Minibinder mutations against a Microcoleus DUF6745 domain-containing protein

Target, a DUF6745 domain-containing protein from an unclassified Microcoleus (possibly one domain of it): MSQTKVKKLTPAQEALIRVYRDKWKAIALSTGPIDRSQAAETITLAYRAIGKPAPEIIFCDRPYQAANIIASHADKPRSHLRSQLESKLRSELEKQLLTCLRGQLENQLKRQLQNQLENELYTQLQSQLWSPLRDHLAMEIASKLPIDLRGQRARYLHYTHLNKQLDNCIQPELWASGGSLLDFCISVLNCAHSYGNIWTIFQSLVKTCGWIFPYDKVCVVCEKPIALSADSNHRLHAGSSTRRTICRRFGDLRLSRRDFTRMVRPPATPRVAV

Starting binder, 71 residues: MKYRLFLQRFESGRFTVFIFYEDGSLDVFTYFRPPRFFGKEDDEDEILEELREKLEELGYDEDIPLEEVEE

Here is the predicted structure of the unmutated complex.
Amino acid sequence: MSQTKVKKLTPAQEALIRVYRDKWKAIALSTGPIDRSQAAETITLAYRAIGKPAPEIIFCDRPYQAANIIASHADKPRSHLRSQLESKLRSELEKQLLTCLRGQLENQLKRQLQNQLENELYTQLQSQLWSPLRDHLAMEIASKLPIDLRGQRARYLHYTHLNKQLDNCIQPELWASGGSLLDFCISVLNCAHSYGNIWTIFQSLVKTCGWIFPYDKVCVVCEKPIALSADSNHRLHAGSSTRRTICRRFGDLRLSRRDFTRMVRPPATPRVAV
Amino acid sequence: MKYRLFLQRFESGRFTVFIFYEDGSLDVFTYFRPPRFFGKEDDEDEILEELREKLEELGYDEDIPLEEVEE
Repeated sequence: MSQTKVKKLTPAQEALIRVYRDKWKAIALSTGPIDRSQAAETITLAYRAIGKPAPEIIFCDRPYQAANIIASHADKPRSHLRSQLESKLRSELEKQLLTCLRGQLENQLKRQLQNQLENELYTQLQSQLWSPLRDHLAMEIASKLPIDLRGQRARYLHYTHLNKQLDNCIQPELWASGGSLLDFCISVLNCAHSYGNIWTIFQSLVKTCGWIFPYDKVCVVCEKPIALSADSNHRLHAGSSTRRTICRRFGDLRLSRRDFTRMVRPPATPRVAV
Repeated sequence: MKYRLFLQRFESGRFTVFIFYEDGSLDVFTYFRPPRFFGKEDDEDEILEELREKLEELGYDEDIPLEEVEE
């Protein structure tokens, strides 16, 4: 029972806010290759946490490859494990931490931690992670449009079908901003012991896994995206995310046309609304 | 170039917009709101408004309707 709520951080604890925010930023922005052995172990534990036996685990490089693997797999159940895993792993932690925060922290400190950890990291990741991930998913959907389809309706139906397959996807990097807050509360403030196995699985998913396509008998795990705006390896080859973003914003059809040929993506010119 | 916008919604809260151009070409835009641990519940109408704002930032005309697609 928490009879005395924490009102303020010590100076040492205050200094750790930036440390934990930067730790989880680095985790969220990390690129491949993933540790596939550790990822497979984590997936097995996650399935066990929802009462499921370990699946066949298949690794791939890109989300479209995962969709193809799923579409051709003999035991392809529908996309119902995403919700079960998210509920167990993310929502349960959120609920337990919220109970801990209300019982152990003064409201003013809780607001400070939410702002300086979760909200600050969320804001920092807008351009560095969320936007590139949305663009990456869109490019993966577009890259495989069969050119021989009749009319816009046929192309549309293919994209909607692919999108349904991709909807059963867990993107653990999206949890990093909340992870920074959880980690600080658990590790620095010693909140709650009940997080045990679930907290370990959560951390390992965010740290070691790319995108996860979980089904009853098969789970496909993608490598983390190679090209983020901060990835210096891609800058050596002049393929920076900043340059791609600028080209995409102004509708550089020359790059989009080359990408479309390999990715089945049409040349596009974003229009300025006038 | 004239175009039409088609919207697909998903139970996950994700949206996909297909942009069909009159020359037969196609572009795809996806949108989702990253989760927060202590934010309020996702409101689909708020996320859709964010989607429209992003489309306008990309140059798509706000007067062109987002036509819904049935699966």

The site was largely helical. The binder laid three strands against target residues Arg134 to Asp167, while a binder loop, Phe32 to Phe38, reached toward the target's Tyr122, Trp130 and a leucine-rich patch. All structures and binding effects here were predicted rather than measured, and may be mistaken.

Each candidate was compared with the parent sequence, the best design up to that point. Mutated residues belong to the binder, and the residues they contact belong to the target.

In the model, Arg14 to Ile appeared to leave the binder worse at binding. On the second strand, arginine had formed a salt bridge with Asp167 and hydrogen bonds to Asn163. Isoleucine, which can do neither, lay against Arg134 instead. The pose shifted, and binder Gln8 and Thr16 also lost their hydrogen bonds to Asn163. The mutation was dropped.

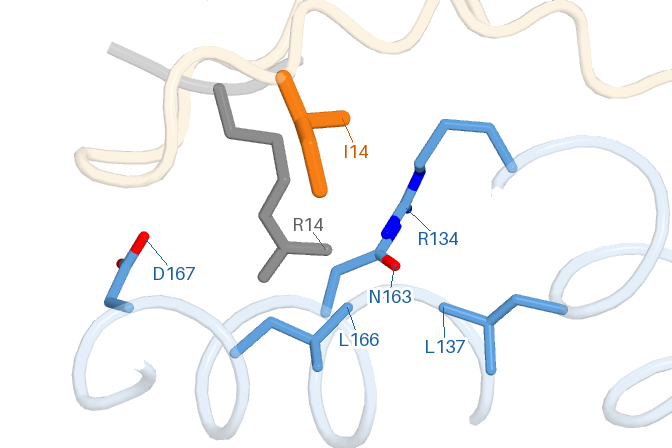
Arg14 to Ile near Arg134, Asn163 and Asp167, with the old side chain gray, the new one orange and target residues blue. Each close-up shows one of several predicted models, with close polar atoms joined by dashes; the discussion ignores those that don't recur across predictions.

Incorporating Phe10 to Leu and Phe20 to Leu was predicted to boost affinity. On the first strand, Leu10 kept the contacts with Asn163, Lys164 and Asp167; on the second, Leu20 kept Gln152 and Tyr156. The backbone of binder Glu11 and Ser12 gained hydrogen bonds to Asp167. Smaller side chains may have let the sheet settle differently, though neither mutation was tested alone. This became the parent sequence.

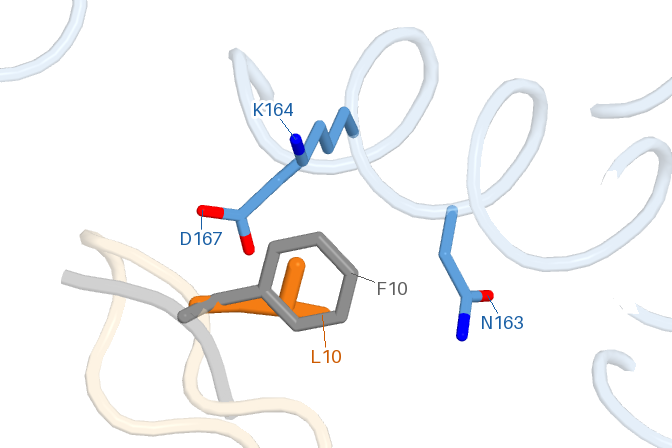
Phe10 to Leu beside Asn163, Lys164 and Asp167.

In a word, the prediction for Phe18 to Tyr with Phe38 to Leu was "better". On the second strand, Tyr18 preserved the ring's packing against Tyr156, Tyr159 and Thr160, and its hydroxyl allowed a new hydrogen bond to Asn163. In the loop, Leu38 gave up Leu97 but stayed against Leu98, Leu101, Gln114 and Leu181, a mostly greasy patch suited to leucine. Both were carried forward, their separate shares unknown.

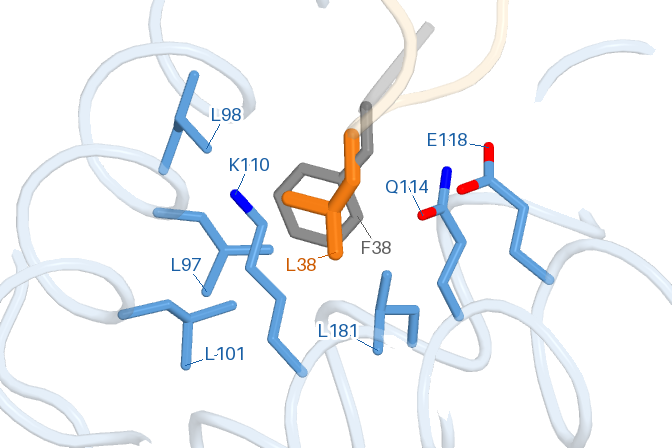
Phe38 to Leu among Leu97, Leu98, Leu101, Gln114 and Leu181.

For Arg14 to Gly, predicted affinity was roughly maintained. In this parent, arginine's only steady contact was the Asp167 salt bridge, and glycine made none. New contacts in the shifted pose, including a salt bridge from binder Glu11 to Arg82, may have compensated. Arginine thus seemed dispensable here, but with no gain the parent was kept.

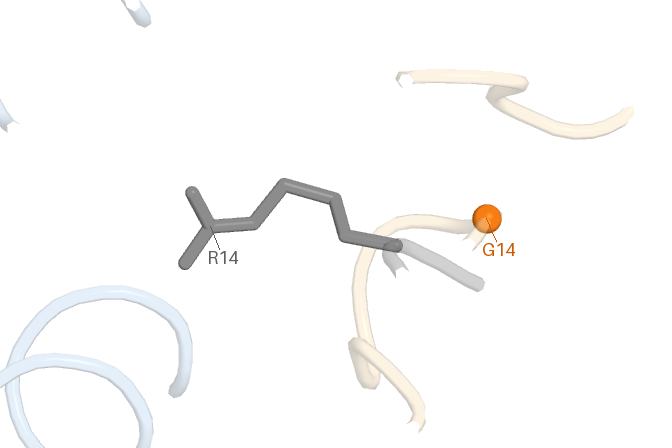
Arg14 to Gly, with the old binder laid onto the new pose and no target residue near enough to draw.

Phe37 to His was computed to be unfavorable for binding. This loop phenylalanine had rested against Arg90, Glu94, Leu97, Gly178 and Phe202. Histidine left that pocket for Glu118, Asn119 and Tyr122, hydrogen bonding to Asn119, while neighboring binder Arg36 lost its own bond to that residue. The smaller, more polar ring was probably a poor substitute in a partly hydrophobic pocket. Phe37 stayed.

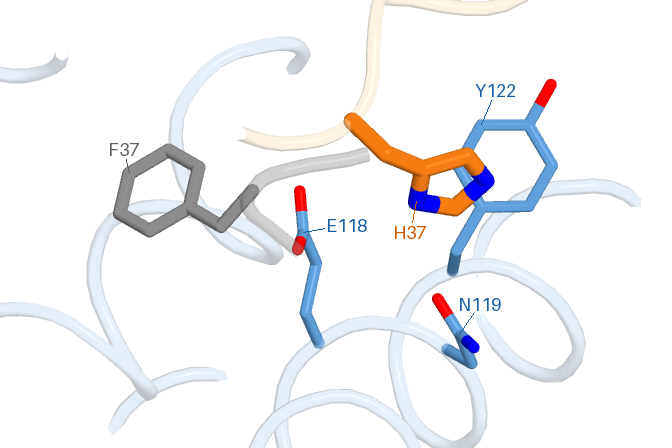
Phe37 to His near Glu118, Asn119 and Tyr122, with the old binder laid onto the new pose.

Asp27 to Glu with Pro34 to Ile appeared to weaken binding in the model. On the third strand, Asp27 had only grazed Val264, and the longer glutamate reached Arg257. Ile34 kept proline's packing on Tyr122, Trp130 and Leu174 but lost a backbone hydrogen bond to Tyr122. Proline's rigidity may have helped shape the loop, though either mutation could have been responsible. Neither was kept.

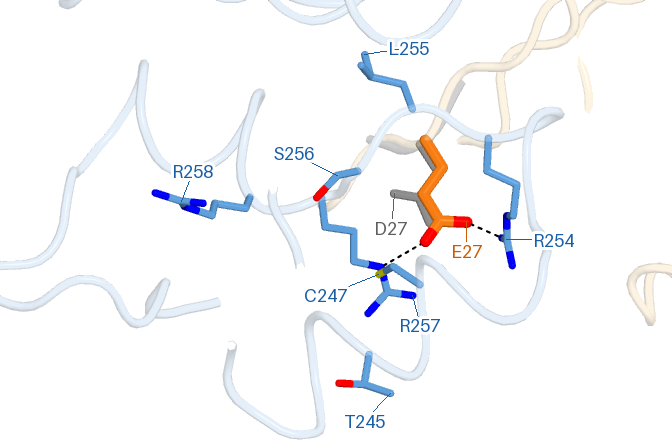
Asp27 to Glu near Arg254, Arg257 and Arg258.

Introducing Phe29 to Arg and Leu38 to Tyr was expected to reduce affinity sharply. Phe29, on the third strand, had packed against Phe260, whereas arginine merely brushed Asp135 and Val264. Tyr38 retained leucine's partners and added backbone hydrogen bonds to Gln114 and Glu118. The lost aromatic contact was a plausible cause, although the tyrosine could not be cleared. The parent was unchanged.

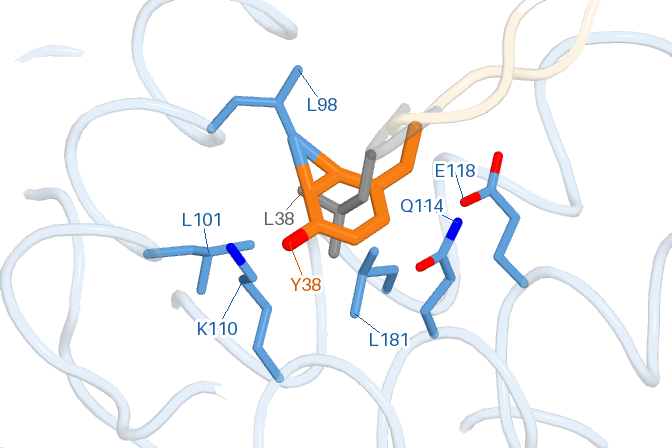
Leu38 to Tyr among Leu98, Leu101, Gln114, Glu118 and Leu181.

Glu11 to Arg with Arg14 to Phe could be summed up as "much worse" in the prediction. Arg11, in the turn between the first two strands, put a positive charge close to Arg82. Phe14 traded the Asp167 salt bridge for packing on Leu166, and binder Ser12 lost its hydrogen bonds to Asp167. Since glycine had been tolerated at 14, charge repulsion or the bulky ring seemed likelier causes than the missing salt bridge alone. Both were discarded.

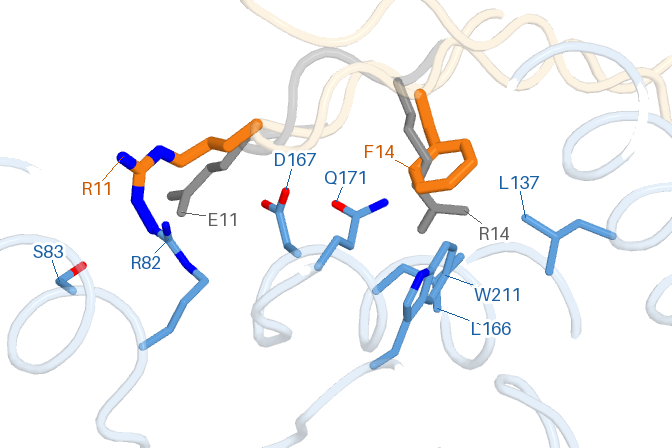
Glu11 to Arg and Arg14 to Phe near Arg82, Leu166 and Asp167, with the old binder laid onto the new pose.

With Tyr3 to His and Arg36 to Lys, modelled affinity worsened. Position 3, on the first strand, had no stable target contact before or after. In the loop, Lys36 matched arginine's contacts with Glu118, Asn119 and Tyr122 and added a backbone hydrogen bond to Arg90. A distant salt bridge from binder Glu70 to Arg153 disappeared, but the local contacts did not explain the result. The parent stood.

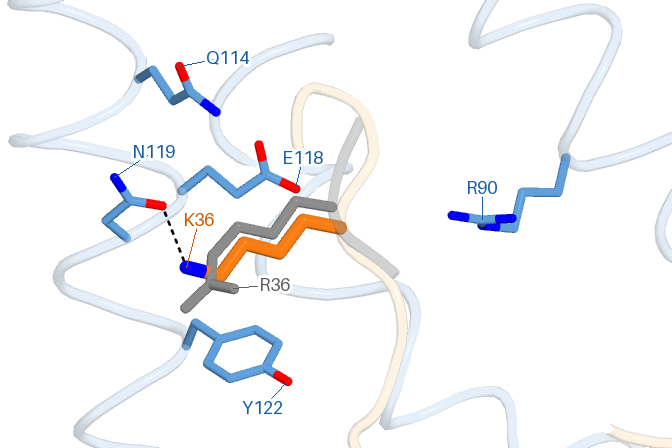
Arg36 to Lys beside Arg90, Glu118, Asn119 and Tyr122.

Val28 to Leu was predicted to be favorable for binding. From the third strand, valine had touched only Tyr159 in this parent. Leucine, one carbon longer, also reached Ala138 and Ile141, apparently filling a hydrophobic gap between target helices. As the pose adjusted, binder Gln8 and Leu10 gained packing on Asn163, and binder Leu26 on Tyr159. This became the parent sequence.

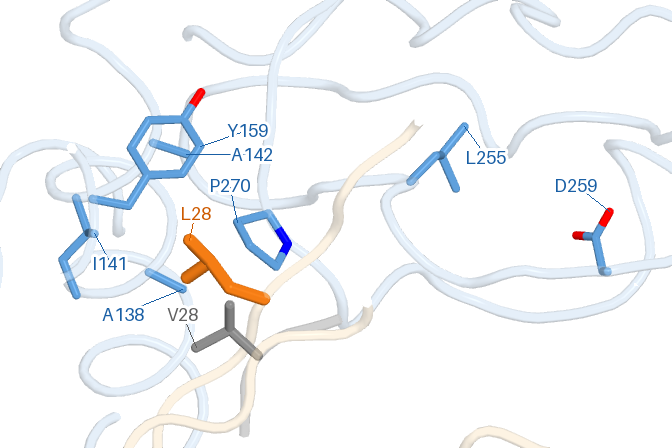
Val28 to Leu among Ala138, Ile141, Ala142 and Tyr159.

In the model, Arg36 to Lys with Leu38 to Ile left the binder worse at binding. Lysine again reproduced arginine's contacts, while Ile38 exchanged Leu181 for Leu101. Farther away, binder Leu28 lost Ala138 and Ile141, suggesting that small loop changes could move the sheet. Both candidates carrying Lys36 had fared worse, but neither isolated it. These mutations were dropped.

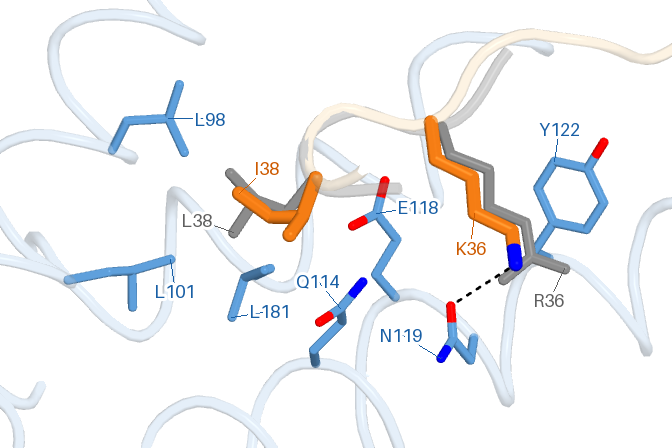
Leu38 to Ile and Arg36 to Lys near Leu98, Leu101, Glu118, Asn119 and Leu181.

Incorporating Leu10 to Gln and Leu28 to Val was predicted to cut affinity substantially. Gln10 replaced leucine's packing with hydrogen bonds to Asn163 and Asp167. Val28 fell back to Tyr159 alone, and binder Thr30 lost its hold on Ala138 and the Arg134 backbone. Undoing the earlier gain at 28 probably explained part of the decline, and the new polar bonds did not rescue it. Both leucines stayed.

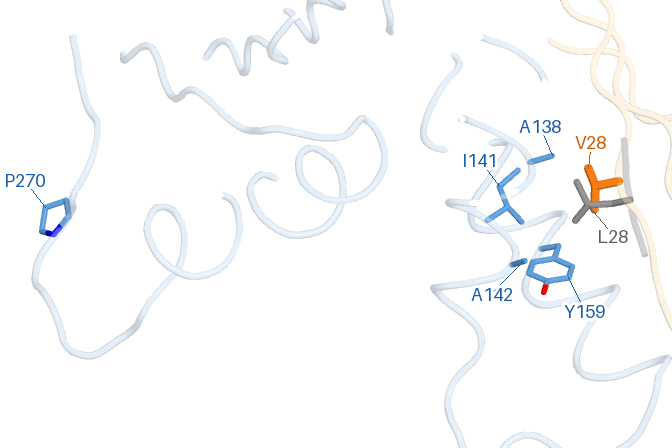
Leu28 to Val near Ala138, Ile141 and Tyr159.

For Leu26 to Phe with Thr30 to Val, the one-word forecast was "worse". Both sat on the third strand. Phe26 kept Arg155 but left Tyr156 and Tyr159 for Leu145. Valine resembles threonine in shape but lacks its hydroxyl, so Val30 lost the hydrogen bond to the Arg134 backbone, and it scarcely reached Ala138. Either change may have loosened the strand, and neither was adopted.

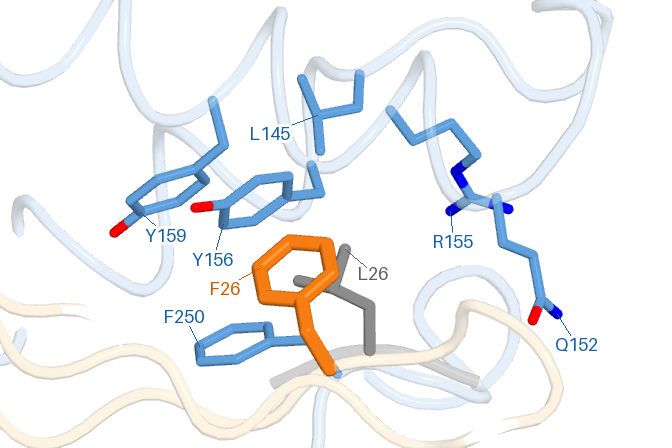
Leu26 to Phe near Leu145, Arg155, Tyr156 and Tyr159.

With Gln8 to Ile and Arg33 to Gly, predicted affinity worsened greatly. The complex could not be placed reliably, so the new contacts were unknown. On the first strand, Gln8 had hydrogen bonded to Asn163 and the Thr160 backbone, which an isoleucine side chain cannot do. Arg33 had only skimmed Tyr122 and Arg134, but glycine may have made its loop too flexible. The parent was retained.

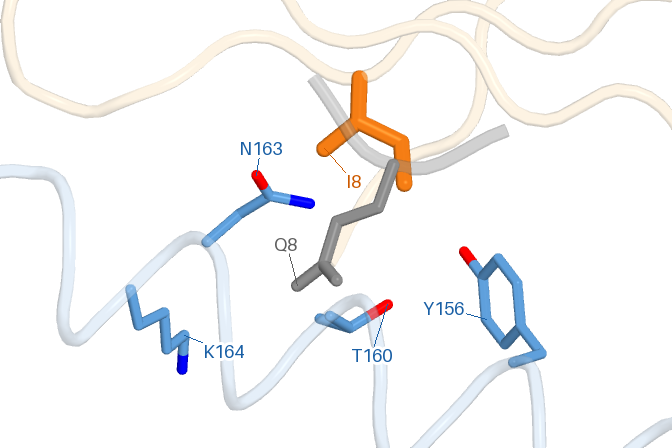
Gln8 to Ile near Tyr156, Thr160, Asn163 and Lys164.

Leu28 to Ile with Glu71 to Leu was computed to be strongly unfavorable for binding. Like valine, Ile28 touched only Tyr159, and binder Thr30 again lost its bond to the Arg134 backbone. Both side chains branch close to the main chain, which suggested that shape mattered more than size here. At the C-terminus, Leu71 packed on Thr160, which glutamate had only grazed; its contribution was not separated. Neither was carried forward.

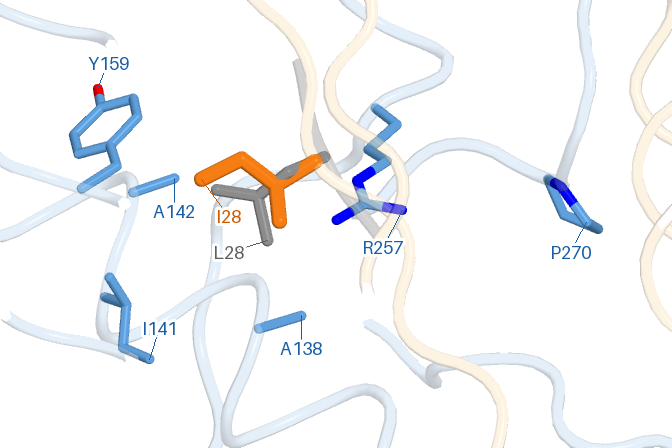
Leu28 to Ile near Ala138, Ile141 and Tyr159.

Leu10 to Tyr with Glu11 to Ile appeared in the model to leave binding far weaker. Tyr10 kept leucine's partners, and Ile11 kept the backbone bond to Asp167 while packing on Arg82 and Asn168. However, binder Gln8 and Thr16 lost their hydrogen bonds to Asn163. A large ring at 10 may have displaced that network, consistent with the earlier gain when Phe10 was replaced, though both results involved a second mutation. The parent stood.

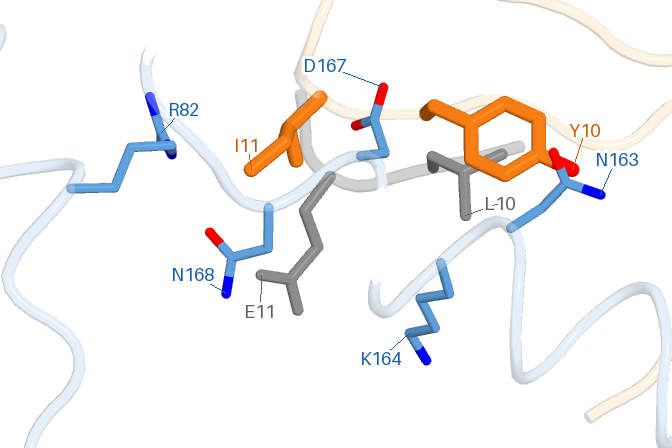
Leu10 to Tyr and Glu11 to Ile near Arg82, Asn163, Lys164, Asp167 and Asn168.

Introducing Tyr18 to Phe and Val69 to Ile was expected to reduce affinity greatly. Phe18 still packed on Tyr156, Tyr159 and Thr160 but could not hydrogen bond to Asn163. In the tail, Ile69 kept valine's contacts with Tyr156 and Thr160, while binder Leu28 slipped off Ala138 and Ile141. The result supported a role for the tyrosine hydroxyl, although extra bulk at 69 might also have shifted the sheet. Both were discarded.

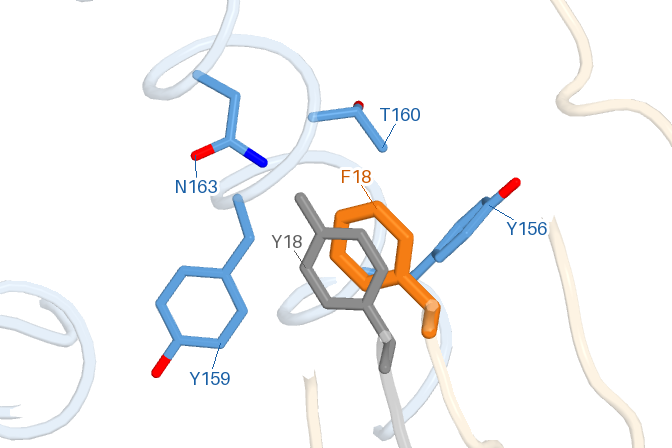
Tyr18 to Phe beside Tyr156, Tyr159, Thr160 and Asn163.

The best design carried Phe10 to Leu, Phe18 to Tyr, Phe20 to Leu, Val28 to Leu and Phe38 to Leu. It was predicted to bind far better than the start, with a confidently modelled interface.

Final binder: MKYRLFLQRLESGRFTVYILYEDGSLDLFTYFRPPRFLGKEDDEDEILEELREKLEELGYDEDIPLEEVEE

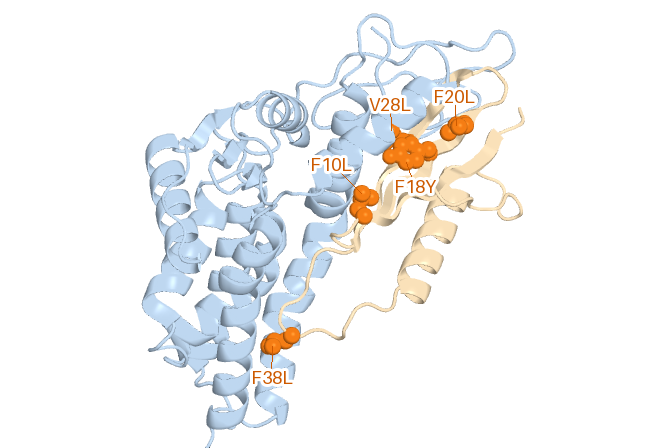
The final complex, with the target pale blue, the binder pale orange and side chains that differ from the start as orange spheres.

Overall, the predictions favored well-fitted hydrophobic side chains around a polar network centered on the target's Asn163. The clearest single-mutation evidence supported binder Leu28, reaching Ala138, Ile141 and Tyr159, and binder Phe37, in the pocket by Gly178 and Phe202. Evidence from paired mutations favored leucine at binder positions 10, 20, 26 and 38, Gln8 and Tyr18 for hydrogen bonds to Asn163, and Thr30 for the Arg134 backbone. Binder Pro34 and Arg36 seemed best left to hold the loop against the target's Tyr122. Position 14 accepted arginine or glycine, while both candidates with a hydrophobic residue there declined.

The predictions argued against valine or isoleucine at 28 and histidine at 37. Less certainly, they disfavored large rings at 10 or 26, arginine at 29, a positive charge at 11 beside the target's Arg82, and removing the polar groups at 8, 18 or 30.